# Nanobody variants against a bacterial putative phage metallopeptidase domain-containing protein

The target, a putative phage metallopeptidase domain-containing protein from bacteria: MAKLKSQRLEWEKAEDITHSLREILLKLDLPHIDPYRIFCFRTQGSKSRSYARIWSFPKIFQTALNIKPAYVIEVLSRHFDKLDHDSKKKVLIHELLHIPKNFSGALLPHRSRSRHLGKLADKLFKEYKKISNS

The starting nanobody, numbered sequentially along its chain: QVQLQESGGGLVQPGGSLRLSCAASGFTFSSYSMSWVRQAPGEGREWVSSIRSSGDFIFYAKSVKGRFTIARDNVKNTLYLLMDSLKSDDTAVYYCAKIRSILLGGGVSWGQGTQVTVSS

Modelled complex:
């Protein structure tokens, strides 16, 4: 097993992230988000400084493949896995806030709302904590 | 005027079963996600399970998955928790909770609770 394989992008299904997102969706009651249409991955080998990304599913692809809207959330293991438990939840809440109320496969514009989304993510994390300590 | 009334608690032996009910009034029950939350003496509140307003999405805490079943009856405005294979660390006051979406201003309304005691 050569060490060189660890230097390229590798995606693995992230069941721990799926579990966390589903918990968040119910504790915060975000009913426009379909938990069965959010697919979660962990990315090894990324040099990005980001903790996580959310991927859209453009309408033209949905039409061409006859597939309903969906989203992919990836956590970038290099930086994300070093976060404490609370910070991981805040990151995931932030990614979910990019999903529009119509659940279309599009994303809300990040740059025009980035400060607003960060403030909202902090507020939602505080509400999330009010339900339970876990 | 939200009212949530839990019932069905009691004393049970380990391995036993209980069914909790929560009667809801004063709001449109079918429009809200509902949760069960428990609190052991001297402990913080522990989320147990939630169910979306339509009933199509359910989630359980790891500590209870496979043993507890949440359900709702939107006609009777009632939330249920079927607890099987009970263990001593399930001993707690169990609260029904109405969760208001943060998109609508947030907040949680609680019932008065029902005591579940698992002891041999």
């Amino acid at each position: 097993m050569a060490k060189l394989k660890s230097q390229r992008l590798e995606w693995e299904k992230a069941e721990d992230i799926t579990h966390s997102l589903r918990e968040i969706l119910l504790k915060l009651d975000l009913p426009h988000i379909d938990p069965y249409r959010i697919f979660c991955f962990r990315t090894q080998g990324s040099k990005s400084r980001s903790y996580a990304r959310i991927w859209s599913f453009p309408k033209i692809f949905q039409t061409a493949l006859n597939i309903k809207p969906a989203y992919v959330i990836e956590v970038l293991s290099r930086h994300f896995d070093k976060l404490d438990h609370d910070s991981k939840k805040k990151v995931l809440i932030h990614e979910l806030l990019h999903i529009p109320k119509n659940f279309s496969g599009a994303l809300l514009p990040h740059r025009s709302r980035s400060r607003h989304l960060g403030k909202l993510a902090d507020k939602l994390f505080k509400e999330y904590k009010k339900i339970s300590n876990s | 005027q939200v009212q949530l009334q839990e019932s069905g608690g009691g004393l049970v032996q380990p391995g036993g079963s209980l069914r909790l009910s929560c009667a809801a009034s004063g709001f449109t029950f079918s429009s809200y996600s509902m949760s069960w939350v428990r609190q052991a003496p001297g402990e913080g509140r522990e989320w147990v399970s939630s169910i979306r307003s339509s009933g199509d999405f359910i989630f359980y805490a790891k500590s209870v998955k496979g043993r507890f079943t949440i359900a709702r009856d939107n006609v009777k405005n009632t939330l249920y928790l079927l607890m099987d294979s009970l263990k001593s660390d399930d001993t707690a006051v169990y609260y029904c909770a109405k969760i208001r979406s943060i998109l609508l201003g947030g907040g949680v309304s609680w019932g008065q609770g029902t005591q579940v005691t698992v002891s041999s």

Every structure, gain and loss described here is a computational estimate rather than a measurement.

## R52Q+S101N

R52Q+S101N underperforms the starting design, our first reference, in silico. In the reference, binder R52 in CDR2 hydrogen-bonds to the backbone of target L30 and I33, while binder S101 in CDR3 bonds to that of target D29. The mutant cannot be placed reliably, so its contacts are unknown, but glutamine may be too short to replace arginine against this target loop.

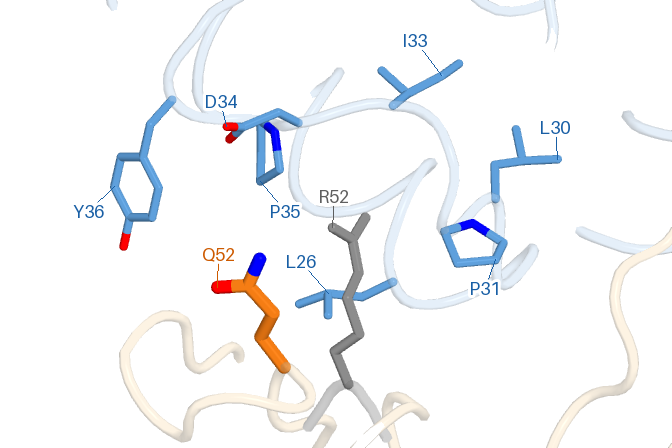
R52Q is shown with the old side chain in gray, the new one in orange, and target residues including L30, P31 and I33 in blue. The close-ups each come from a single predicted structure, whose polar contacts are dashed; a bond that most other predictions lack is treated as absent in the text.

## D56R+L103Y

D56R+L103Y is predicted to be harmful. Binder D56 only grazes target Y36, and binder L103 rests against target K101. One change reverses a charge and the other adds an aromatic ring, but without a dependable pose, the cause stays open.

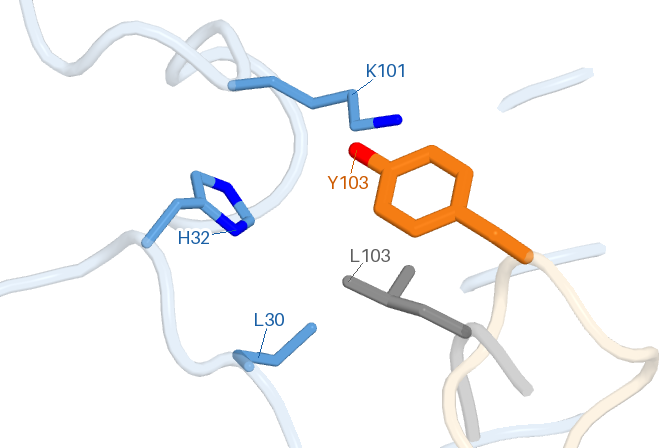
L103Y is shown with target L30, H32 and K101.

## F59L+I102V

F59L+I102V brings a large predicted gain and becomes the reference. In CDR2, leucine covers the same helical target residues as phenylalanine: H19, R22, E23 and L26. In CDR3, valine keeps the contacts with target L124 and E127, adds packing against L28 and L30, and forms a backbone-to-backbone hydrogen bond with L28.

Elsewhere, binder S35 meets target I131 and the backbone of binder R45 bonds to target S134, while binder R52 leaves target P31. The smaller side chains may let the nanobody settle closer, though neither change can be credited alone.

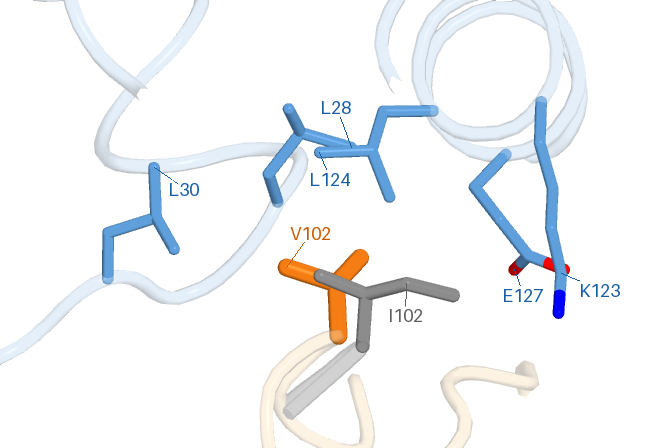
I102V is shown among target L28, L30, L124 and E127.

## S33G+G55D

With S33G+G55D, predicted binding is improved, and both changes are carried forward. Glycine at binder position 33, in CDR1, gives up a hydrogen bond to target D29, and the new binder D55 only brushes target P35. Binder S35 and I99 also lose their packing against target I131 and K27, respectively. These contacts do not explain the gain.

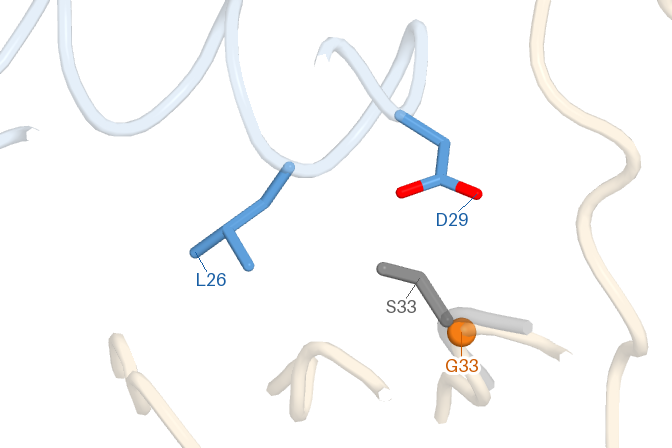
S33G is shown beside target L26 and D29.

## R52I+S54M+L59K

The R52I+S54M+L59K mutant is much less likely to bind, by the model, and has no reliable pose. Isoleucine cannot reproduce arginine's side-chain hydrogen bonds to the target loop, and lysine may bring an unwelcome positive charge near target R22. Binder S54 has only a glancing contact with target P31 to lose.

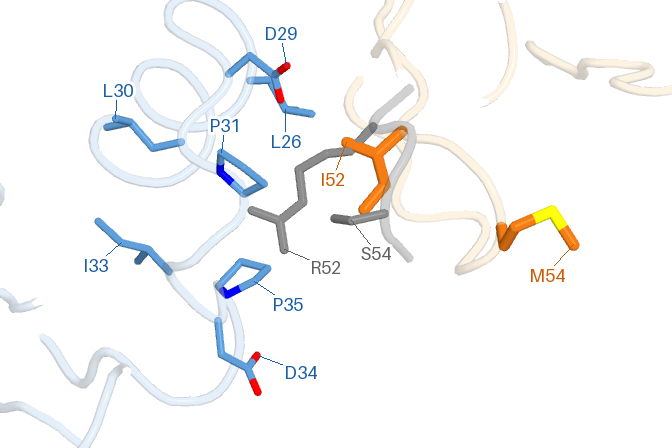
R52I+S54M is overlaid on the reference pose, near target L30, P31 and I33.

## S53A+D56G+L104K

S53A+D56G+L104K outperforms the reference in silico and replaces it. None of these positions touches the target consistently, before or after, so the effect may come through loop shape or overall charge. In the binder framework, the Y60 backbone gains a hydrogen bond to target H19, R45 takes over from W47 in bonding to target N133, and W47 packs against target E23. Binder V102 loses contact with target L30.

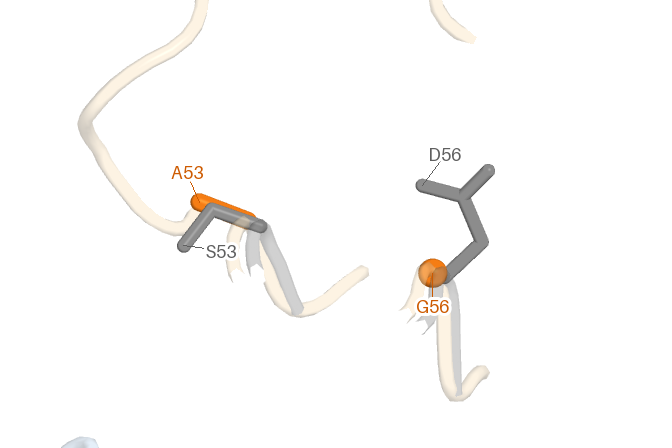
S53A+D56G is shown with no target residue near enough to draw.

## R52F+D55Y+S101F

R52F+D55Y+S101F gives a large predicted loss. Binder R52 and S101 both hydrogen-bond to the target loop's backbone, which phenylalanine side chains cannot do, while tyrosine adds bulk near target P35. Lost bonds and crowding are plausible causes, although the mutant's placement is too uncertain to check.

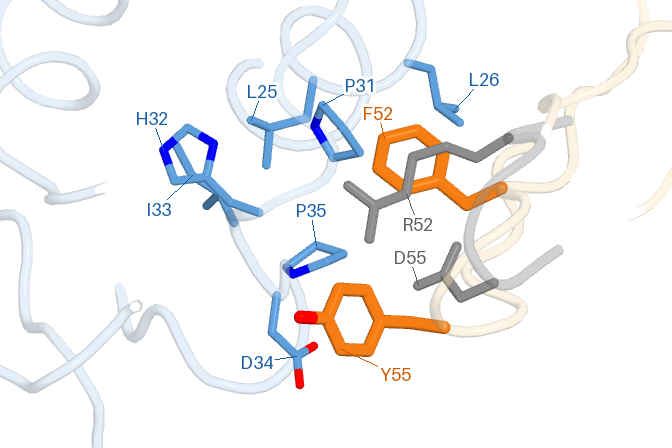
R52F+D55Y is shown with target L26, P31, I33 and P35.

## G33R+F57Y+V102H

Predicted binding is sharply reduced by G33R+F57Y+V102H, and no trustworthy pose emerges. In the reference, binder G33 lies beside target D29, binder F57 nestles against target R22, L26, P35 and Y36, and binder V102 fits against target L28, L124 and E127. Each replacement is larger and more polar, so any of them could disturb the fit.

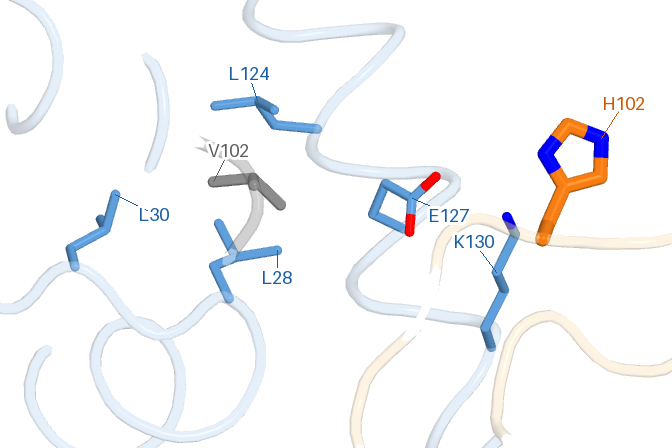
V102H is overlaid on the reference pose, among target L28, L30, L124 and E127.

## L59H+L103F

L59H+L103F is predicted to be very harmful. Binder H59 keeps leucine's neighbors and adds hydrogen bonds to target H19, but binder Y60 loses its own bond to that residue. Binder position 103 shifts from target L30 and P31 to P31, H32 and K101. The new bonds may not repay the cost of burying a polar ring and giving up a leucine-to-leucine contact.

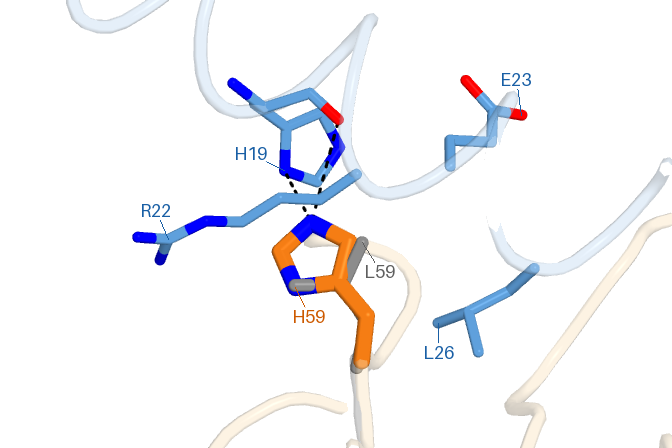
L59H is shown against target H19, R22, E23 and L26.

## R52K+F57N

R52K+F57N underperforms by a wide margin in silico, with no convincing placement. Lysine keeps the charge but lacks arginine's branched tip, which can bridge backbone carbonyls such as those of target L30 and I33. Asparagine removes the ring that lies against target L26, P35 and Y36. Either loss could be responsible.

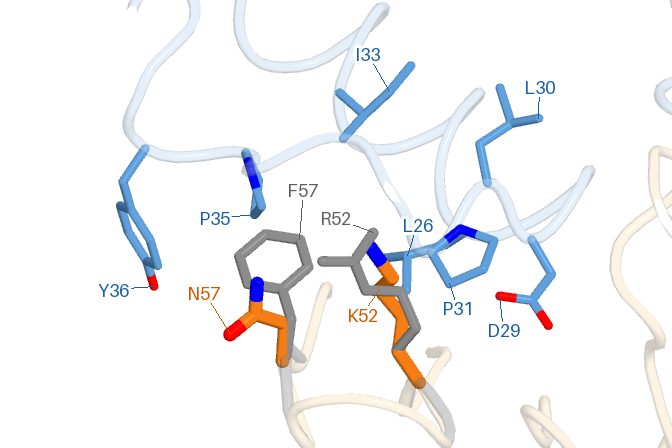
R52K+F57N is overlaid on the reference pose, near target L26, I33, P35 and Y36.

## F57A+S101W

A large predicted loss follows F57A+S101W. Alanine strips away most of binder F57's packing surface, and tryptophan probably overfills the space that serine occupies beside target D29. The model offers no firm pose to confirm either idea.

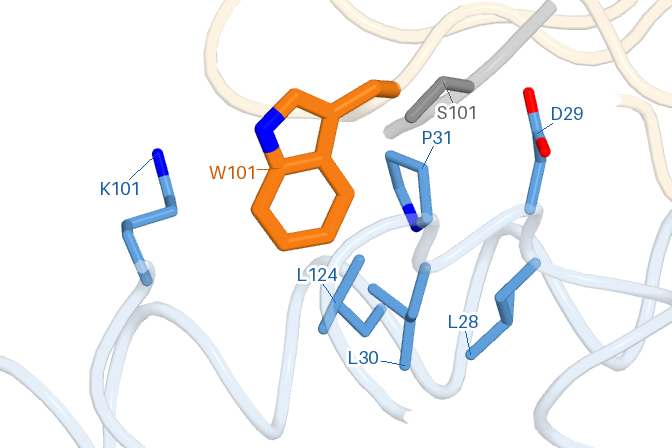
S101W is shown near target D29, L30 and P31.

## S50D+S101H+L103F

S50D+S101H+L103F makes the nanobody far less likely to bind, by the model. Binder position 50 still touches target L26, now setting a charge against a hydrophobic side chain. Binder H101 meets target P31 instead of bonding to D29, and binder F103 leaves target L30 and P31 for H32 and K101. Other contacts rearrange too, and a new backbone bond from binder G33 to target D29 apparently fails to compensate.

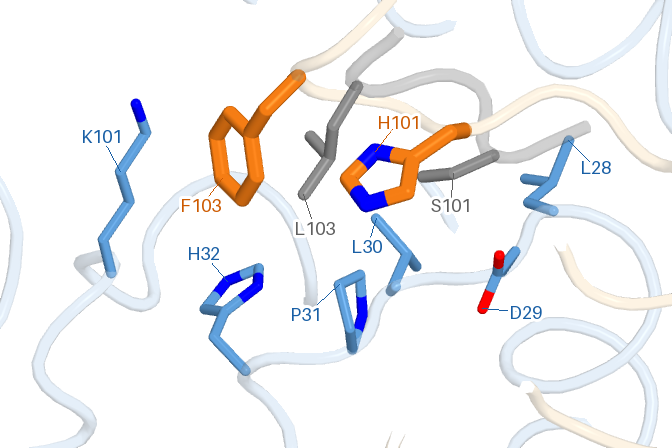
S101H+L103F is shown with target D29, P31, H32 and K101.

## S50T+R52N

S50T+R52N is predicted to be strongly harmful and leaves the pose unresolved. Both binder positions touch target L26 in the reference. Threonine adds a methyl group there, while asparagine probably cannot reach the target backbone that arginine holds.

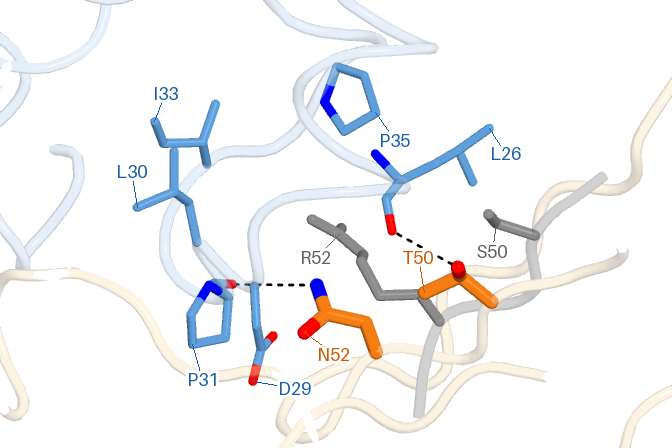
S50T+R52N is shown beside target L26, L30 and I33.

## S50N+I99L+V108R

For S50N+I99L+V108R, predicted binding is greatly reduced. Binder I99 and V108 both lean on target I131, and binder S50 on target L26. Reshaping the I131 patch and adding a charge may spoil its hydrophobic packing, but the mutant's contacts cannot be assigned with confidence.

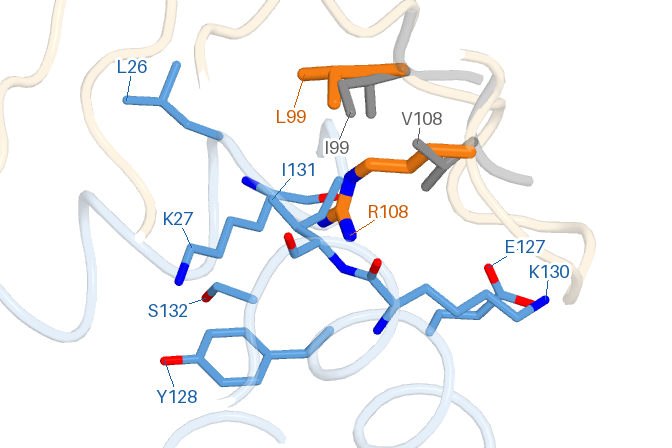
I99L+V108R is overlaid on the reference pose, near target K27, E127 and I131.

## S101V+G107H

S101V+G107H heavily underperforms the reference in silico. Valine still touches target D29 but lacks serine's hydrogen bond, and binder position 107 loses its backbone bond to target E127. The bonds from binder V102 to target L28 and from binder Y60 to target H19 also disappear, suggesting that the disturbance spreads beyond the changed sites.

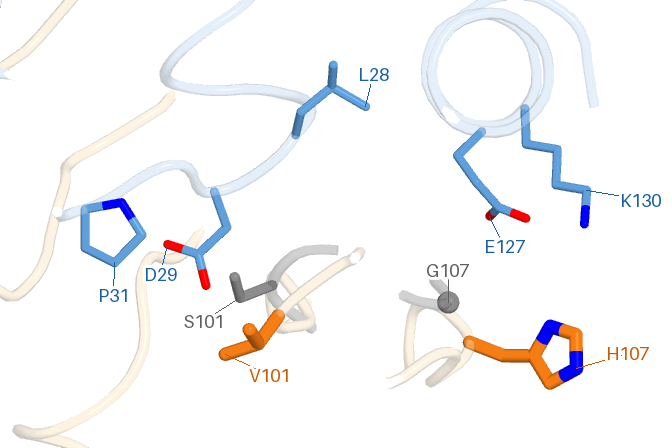
S101V+G107H is shown with target D29, P31, E127 and K130.

## What this target wants from a binder

The best design carries S33G+S53A+G55D+D56G+F59L+I102V+L104K, with a confidently modelled interface and a large predicted gain over the start.

Its sequence: QVQLQESGGGLVQPGGSLRLSCAASGFTFSSYGMSWVRQAPGEGREWVSSIRASDGFILYAKSVKGRFTIARDNVKNTLYLLMDSLKSDDTAVYYCAKIRSVLKGGGVSWGQGTQVTVSS

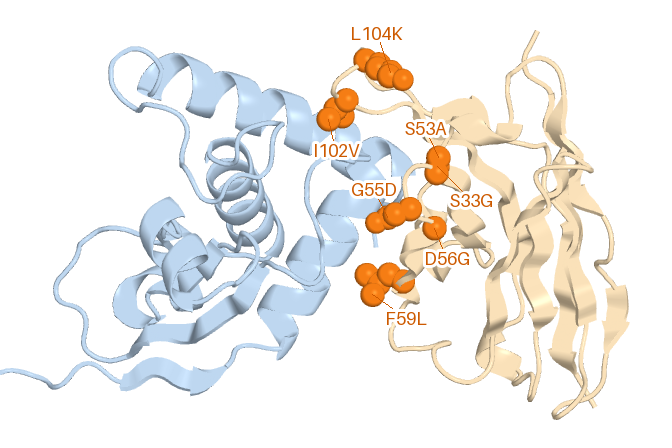
The final complex is shown with the target in pale blue, the binder in pale orange, and side chains that differ from the start as orange spheres.

Every mutant combines changes, so preferences at single positions are inferences. The predictions favor a binder that hydrogen-bonds to the target backbone from L28 to I33, using arginine at 52, serine at 101 and the backbone of a compact valine at 102. Around these, they favor hydrophobic packing: binder F57 and L59 by target L26, binder L103 on target L30 and P31, and binder I99, V108 and W110 on target I131. Small residues suit binder positions 33, 50 and 107, while framework R45, W47 and Y60 extend the interface.

The predictions argue against replacing binder R52, F57 or S101, putting polar or charged groups at 59 or 108, and placing aromatic rings at 102 or 103.